The target was a bacterial protein containing a DUF1330 domain. Its binding site lay where a helix turned into a strand, and combined exposed hydrophobic side chains with lysines and glutamates.

Target sequence: MEENHQNINKEGLAVLSTFDESTPVFMLNYLNYKEQVSSTGKTGKETYKEYMKAAFPFFQKIEAEIIFKGKPMTTIIGPSEEKLWDEVLIVKYANKNEFFKLMQFKEYPRELRASALSDSRLICCKL

Starting antibody Fv: VH: QVQLVQSGAEVKKPGASVKVSCKAFGYISKFNADHWVRQAPGQGLEWVGWINDELEIENYAQKFQGRVTMTRDTSISTAYMELSRLRSDDTAVYYCARLPGPGLLVFIWGQGTMVTVSS VL: DIQMTQSPSSVSASVGDRVTIACRASESIGKYLNWYQQRPGKAPQLLIYAASSLKSGVPSRFSGSGSGTDFTLTINSLQPEDFATYYCQQVYSSSGTFGGGTKLEIK

A model of the two together, with the target as the first chain:
Amino acid sequence: MEENHQNINKEGLAVLSTFDESTPVFMLNYLNYKEQVSSTGKTGKETYKEYMKAAFPFFQKIEAEIIFKGKPMTTIIGPSEEKLWDEVLIVKYANKNEFFKLMQFKEYPRELRASALSDSRLICCKL
Amino acid sequence: QVQLVQSGAEVKKPGASVKVSCKAFGYISKFNADHWVRQAPGQGLEWVGWINDELEIENYAQKFQGRVTMTRDTSISTAYMELSRLRSDDTAVYYCARLPGPGLLVFIWGQGTMVTVSS
Amino acid sequence: DIQMTQSPSSVSASVGDRVTIACRASESIGKYLNWYQQRPGKAPQLLIYAASSLKSGVPSRFSGSGSGTDFTLTINSLQPEDFATYYCQQVYSSSGTFGGGTKLEIK
């Protein structure tokens, strides 16, 4: 309930399923880190780094690349008082099937990722 | 074609440190890692660790925790492995290895760097 | 860490023989296993990836099989250049561990 940002959107997956087999997929990750993860005492950012370390072997098994990683610094156009995301990460997948392969790994550290984040979005784009 | 070229042999005394370099020529994927593997004379291959500089993540084998530091200078496509508090049983050939592209788990290896630790 | 147990540690064979080398993982690694050949004084060279896929340029007398925990490398009709040491490596986890090696010697 309060973790809605973690829920998989079935309608979004259905849209992704309609992409052509060869269309590259760009996954926009918008991340807000917890100040502290109560079970470990670590920060959300430290915990997300542990998640990335654990997830890395699975990303190496698929055709994916990080094309952008950065920290939002300021709003140039738009409401100046809106809270910025802590980090933005864009991952390119060669096609939809490479993303689905990632979702199918049983040992993928889903819970570790979820535990690190106070808010998040995963938005699918194509060219 | 990716090609990995390592720095030359080193002779060190116990307690010293060594820093081995590995320069890559050709295309390198960003979801890649710089792996390091060693082989003591007459022994098998032993994985030391890996680093991905872009994500600032690393994984070192337990026996090297606290003594090894892996880094990368992306501007010159060069990875480094530094091993401190050397002992005689650190005498080995040290290899770097990398994946040629995303989605392939097929390593390309450097030629090796002999590190000799003797008093 | 996933432990890799390789057997035998050495084998003596003649040109023309068939040799089988085994590799066992302490837990399931699917098909994420590589086989390497190492000649004295040289870096390891990849033979087989994904348990059974031959790297381009590797002779067809080499084959790999298995999944999960038990894997084999088979060399049919040994040639003089095949006398070397062979290693398996799991590439499933972030700690890419190796088997202990199998030295293939001329009889």
């Amino acid at each position: 309930m309060e973790e809605n940002h973690q829920n998989i959107n079935k309608e979004g997956l259905a849209v992704l399923s309609t992409f052509d087999e060869s269309t590259p997929v760009f996954m926009l990750n918008y991340l807000n880190y917890k100040e502290q993860v109560s079970s470990t005492g670590k920060t959300g950012k430290e915990t997300y780094k542990e998640y990335m370390k654990a997830a890395f072997p699975f990303f190496q098994k698929i055709e994916a690349e990080i094309i952008f990683k950065g920290k939002p610094m300021t709003t140039i156009i738009g409401p100046s008082e809106e809270k910025l995301w802590d980090e933005v990460l864009i991952v390119k997948y060669a096609n939809k099937n490479e993303f689905f392969k990632l979702m199918q790994f049983k040992e993928y550290p889903r819970e570790l990722r979820a535990s690190a984040l106070s808010d998040s979005r995963l938005i699918c784009c194509k060219l | 074609q990716v090609q990995l070229v390592q720095s030359g042999a080193e002779v060190k005394k116990p307690g010293a440190s060594v820093k081995v370099s590995c320069k890559a020529f050709g295309y390198i994927s960003k979801f890649n890692a710089d792996h390091w593997v060693r082989q003591a004379p007459g022994q098998g291959l032993e994985w030391v660790g890996w680093i991905n500089d872009e994500l600032e993540i690393e994984n070192y084998a337990q026996k090297f925790q606290g003594r090894v530091t892996m880094t990368r200078d992306t501007s010159i496509s060069t990875a480094y492995m530094e091993l401190s508090r050397l002992r005689s049983d650190d005498t080995a050939v040290y290899y770097c290895a990398r994946l040629p592209g995303p989605g392939l788990l097929v390593f390309i290896w450097g030629q090796g760097t002999m590190v000799t630790v003797s008093s | 860490d996933i432990q890799m147990t390789q057997s035998p540690s050495s084998v003596s064979a003649s040109v023309g023989d068939r040799v089988t080398i085994a590799c066992r993982a302490s837990e399931s690694i699917g098909k994420y296993l590589n086989w390497y050949q190492q000649r004295p004084g040289k870096a390891p060279q990849l033979l087989i990836y994904a348990a059974s896929s031959l790297k381009s340029g590797v002779p067809s007398r080499f084959s790999g099989s298995g999944s999960g925990t038990d894997f084999t490398l088979t060399i049919n009709s040994l040639q003089p250049e095949d006398f070397a040491t062979y290693y398996c490596q799991q590439v499933y986890s972030s700690s890419g561990t190796f088997g202990g090696g199998t030295k293939l010697e001329i009889k």

The structures and binding changes described here were all computed, and none was measured. Heavy- and light-chain residues carry the prefixes H: and L:, target residues have none, and numbering runs sequentially along each chain.

In the starting design, the first baseline, H:A33, H:W50, H:N52, H:L55 and H:I57 surrounded F56 on the helix, while H:F31 reached from F56 across to the strand. The backbone of H:G103 hydrogen-bonded to that of I62, and L:Y32 and L:Y92 met K61.

The swap L:Y92→N, in CDR-L3, left predicted binding about the same. Asparagine kept the backbone hydrogen bond to K61 and bonded further to that lysine, but gave up the tyrosine's hydrogen bond and packing with E107. Elsewhere H:P102 gained A64, while H:F31 lost F56, F59 and A64. Gains and losses apparently cancelled, and the baseline stood.

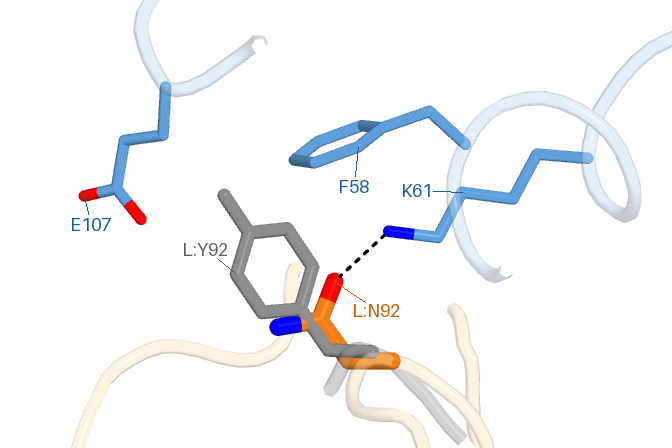
L:Y92→N beside F58, K61 and E107, with the old side chain gray, the new one orange and target residues blue. Here and below, any dashes link polar atoms that lie close in one sampled model; the text follows the consensus of the predictions, so the two can differ.

The mutant H:E58→D/H:L99→F/H:G103→D came out far behind in the prediction. In the baseline, H:E58 made a backbone hydrogen bond with K53, H:L99 leaned on Q60, and H:G103 paired with I62. The mutant could not be placed reliably, so its contacts were unknown. A charged side chain in place of glycine might have disturbed the close backbone pairing, but no swap could be singled out.

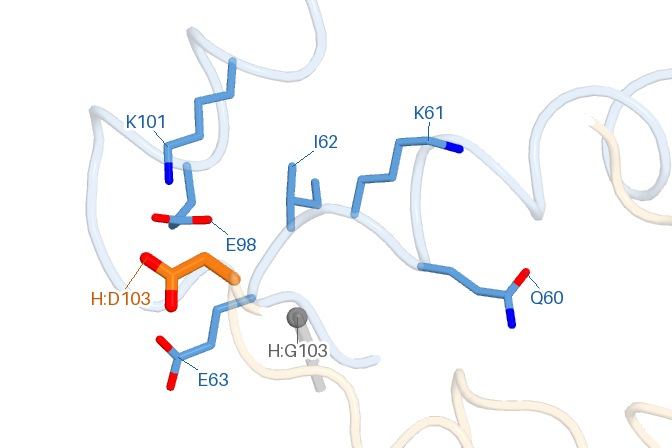
H:G103→D with Q60, K61, I62 and E63.

H:S29→E/H:F31→Y/H:L105→N was predicted to impair binding severely. No dependable complex emerged, though the old contacts suggested several liabilities. Glutamate put a negative charge where serine had grazed E65, tyrosine added a hydroxyl among F56, F59, I66 and V91, and asparagine replaced the nonpolar surface resting on Q60.

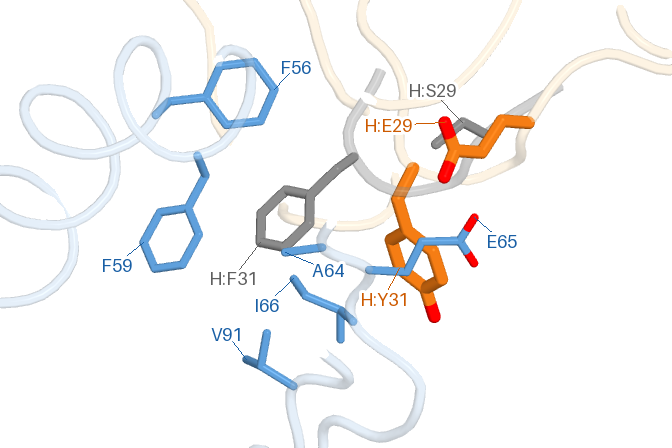
H:F31→Y and H:S29→E laid onto the baseline pose, with F56, F59, E65, I66 and V91.

With H:F31→I, in CDR-H1, the prediction hardly moved. Isoleucine retained F59, E65 and I66, lost F56, A64 and V91, and added a backbone hydrogen bond to E65. An aromatic ring therefore seemed dispensable here, but the swap was not kept.

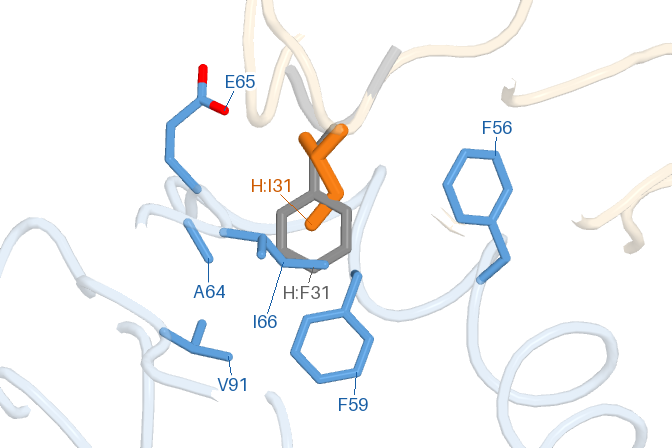
H:F31→I among F56, F59, A64, E65, I66 and V91.

The CDR-L3 pair L:V91→W/L:Y92→L was predicted to destabilize the complex greatly. Valine had only brushed K61, while tyrosine had bonded to K61 and E107, and the mutant had no trustworthy binding geometry. Because the E107 contact had been lost harmlessly with asparagine, likelier causes were crowding by tryptophan or leucine's lack of a compensating polar group.

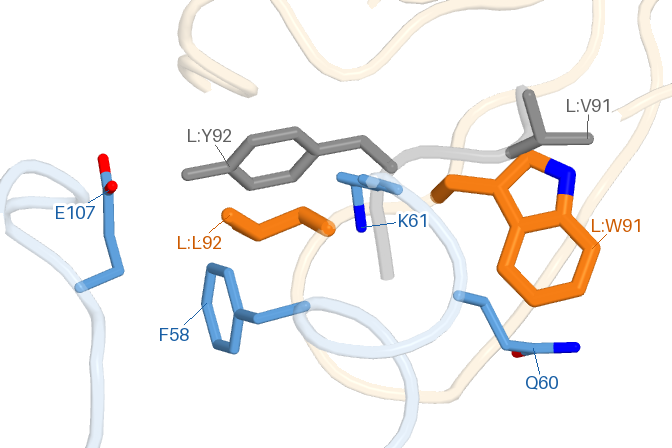
L:V91→W and L:Y92→L near F58, Q60, K61 and E107.

H:F31→I/H:N32→D/H:A33→H came out behind in the prediction. H:N32 had lightly touched F56 and Q60, and H:A33 had sat against F56; the new contacts could not be assigned. Since isoleucine alone had been tolerated, the cost probably arose from the added charge, the larger histidine beside F56, or the combination.

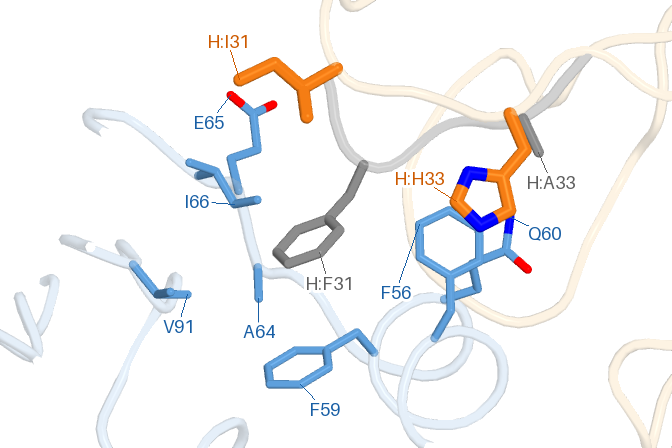
H:F31→I and H:A33→H superimposed on the baseline pose, with F56, F59, Q60 and I66.

For H:E58→T/H:L99→W, the prediction was impaired binding. Without a reliable arrangement of the complex, the fate of the K53 bond and the Q60 contact was unclear. Both mutants with an aromatic residue at H:99 had fallen behind, hinting at limited room near Q60, although both had also altered H:E58.

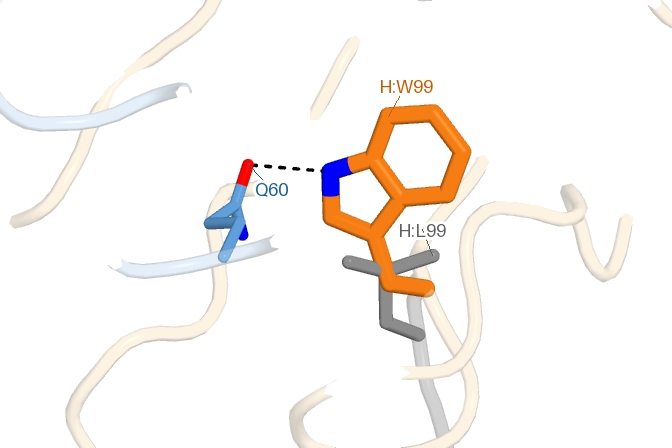
H:L99→W next to Q60.

The mutant H:N52→V/L:Y92→N was predicted to improve binding. Valine lay against F56, as asparagine had, and L:N92 again traded E107 for further bonding to K61. H:F31 left F56, F59 and A64 and reached K69. Because the light-chain swap had been neutral alone, the gain pointed to valine, by itself or in concert with it. A nonpolar side chain plausibly cost less to bury against a phenyl ring than an amide did. Both swaps entered the baseline.

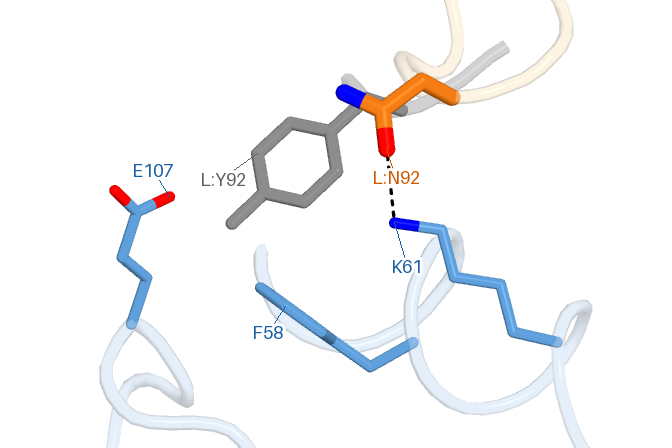
L:Y92→N with F58, K61 and E107.

H:I28→T made no appreciable difference to predicted binding. Neither side chain at this CDR-H1 position stayed in contact with the target, and isoleucine was retained.

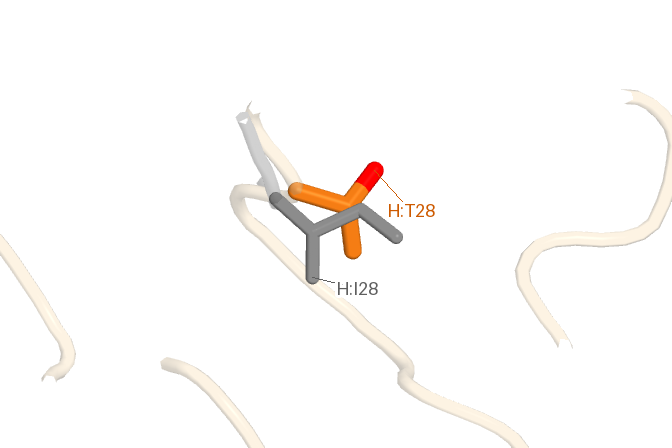
H:I28→T, with no target residue near enough to draw.

H:F31→Y/H:L55→T was predicted to destabilize the complex markedly. Both original residues had covered I66 and K69, and the leucine also met M52. The mutant found no convincing placement, perhaps because it brought hydroxyl groups into a largely nonpolar contact. Tyrosine at H:31 had now accompanied two large setbacks, though never as the only swap.

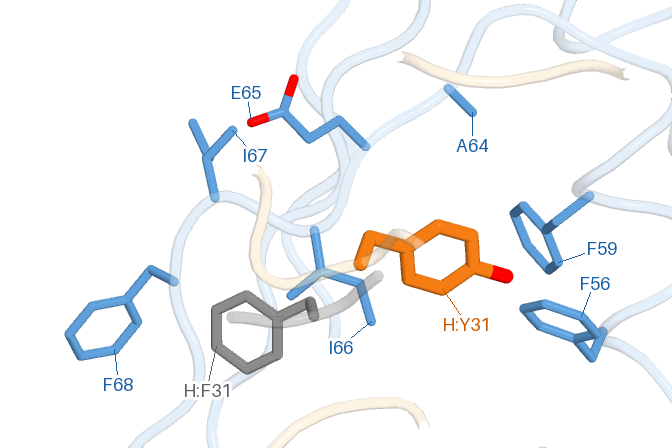
H:F31→Y with F56, F59 and the strand from A64 to F68.

The mutant H:S29→F/L:S94→G came out level in the prediction and was not adopted. Phenylalanine settled against E65, whereas serine had skimmed I66, and L:94 remained at the fringe of P57. A ring beside a charged glutamate seemingly offered little.

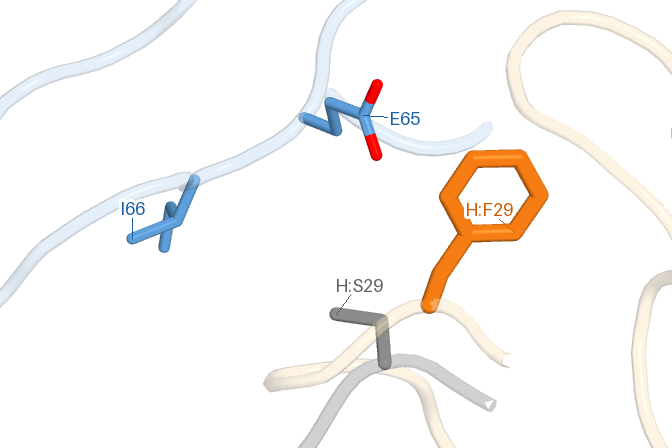
H:S29→F beside E65 and I66.

Predicted binding was essentially unchanged by H:I28→T/L:K55→Q/L:G96→S. None of these positions engaged the target persistently, before or after, and the baseline stayed as it was.

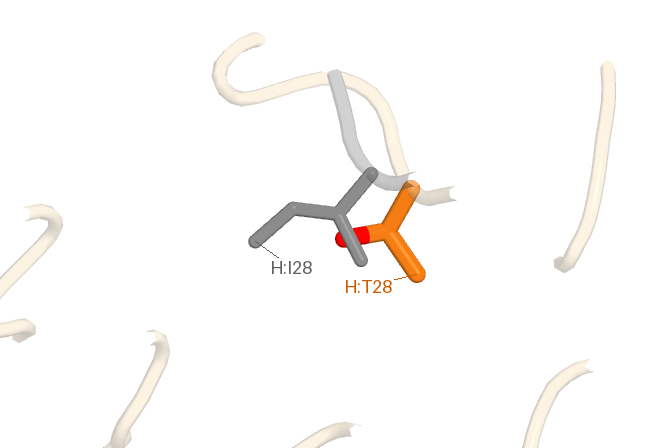
H:I28→T, with no target residue within drawing range.

H:Y27→H/H:N59→T was predicted to impair binding. H:Y27 had bonded to E65 in the starting design, but had no lasting contact in this baseline, and histidine made none either. H:N59 had rested against K53, which threonine scarcely reached. That loss offered the simplest explanation, even though H:L55 gained contact with F56, but the swaps were not tested separately.

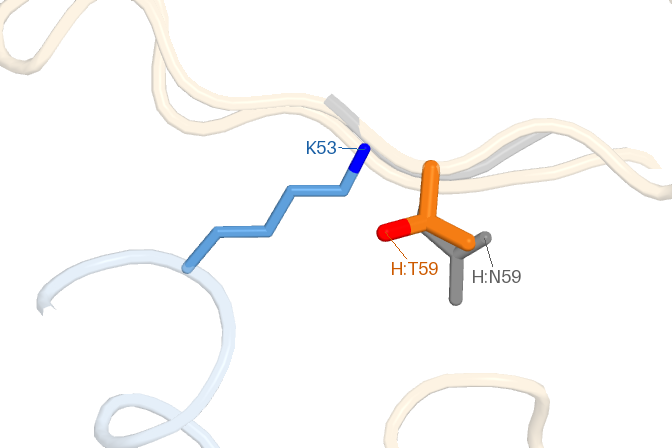
H:N59→T next to K53.

H:D53→P/L:G30→D/L:S94→G came out ahead in the prediction. H:53 and L:30 held no stable target contact in either form, and L:94 still only grazed P57, while H:L55 picked up F56. Proline may have stiffened CDR-H2, and aspartate may have complemented the site's lysines from a distance, but the contacts did not settle the cause. All three swaps were carried forward.

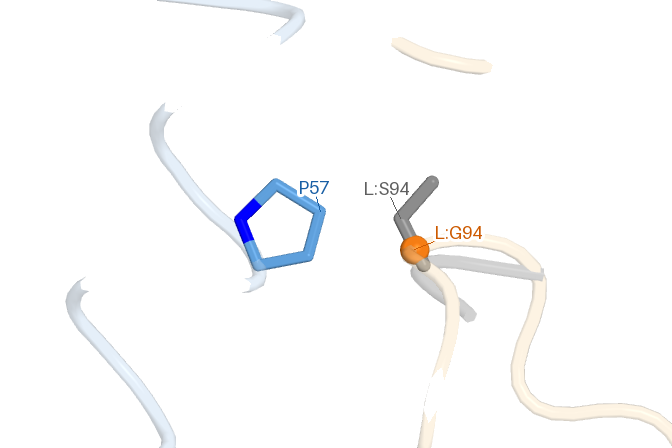
L:S94→G beside P57.

The CDR-H3 swap H:G101→R was predicted to stabilize the complex and joined the baseline. Neither glycine nor arginine touched the target consistently, and H:L55 lost F56 while H:P102 lost A64, so the contacts did not explain the gain. Reduced loop flexibility or longer-range attraction to E63 and E65 were possibilities.

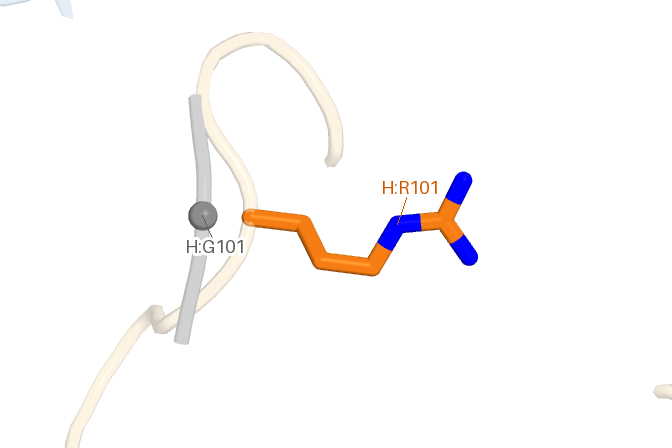
H:G101→R, with no target residue close enough to show.

That mutant was the best design overall, far ahead of the start in the prediction and with a confidently modelled interface. It carried H:N52→V/H:D53→P/H:G101→R/L:G30→D/L:Y92→N/L:S94→G.

Final sequence: VH: QVQLVQSGAEVKKPGASVKVSCKAFGYISKFNADHWVRQAPGQGLEWVGWIVPELEIENYAQKFQGRVTMTRDTSISTAYMELSRLRSDDTAVYYCARLPRPGLLVFIWGQGTMVTVSS VL: DIQMTQSPSSVSASVGDRVTIACRASESIDKYLNWYQQRPGKAPQLLIYAASSLKSGVPSRFSGSGSGTDFTLTINSLQPEDFATYYCQQVNSGSGTFGGGTKLEIK

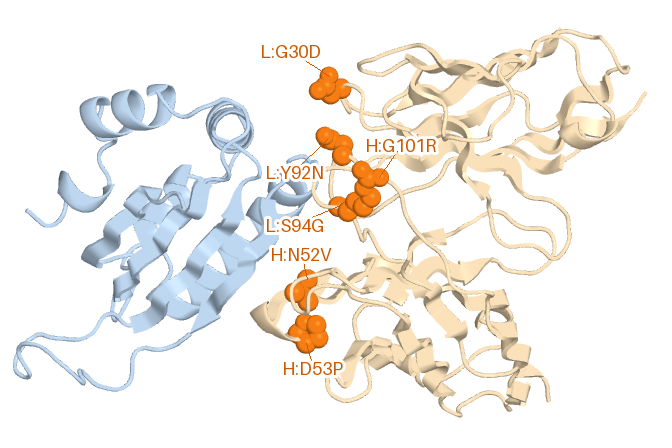
The final complex, with the target pale blue, the binder pale orange and side chains that differ from the start as orange spheres.

Against this target, the predictions favored a nonpolar enclosure for F56, built from small H:A33, aromatic H:W50 and aliphatic H:V52 and H:I57. Beside it, they favored hydrophobic residues at H:31 and H:55 to cover I66 and K69. The best design held K53 with H:I57, H:N59 and a backbone bond from H:E58, and surrounded K61 with L:Y32, H:L105 and a hydrogen-bonding residue at L:92. At the turn, H:P102 lay against E63 and E65 while H:G103 paired with the I62 backbone. Arginine at H:101 helped predicted binding without any lasting contact.

The changes to avoid were inferred only from combined swaps: hydroxyl groups at H:31 and H:55, greater bulk at H:33, H:99 or L:91, and replacement of H:N59, H:G103 or H:L105. The predictions favored keeping the hydrophobic center snug and its surrounding backbone hydrogen bonds intact.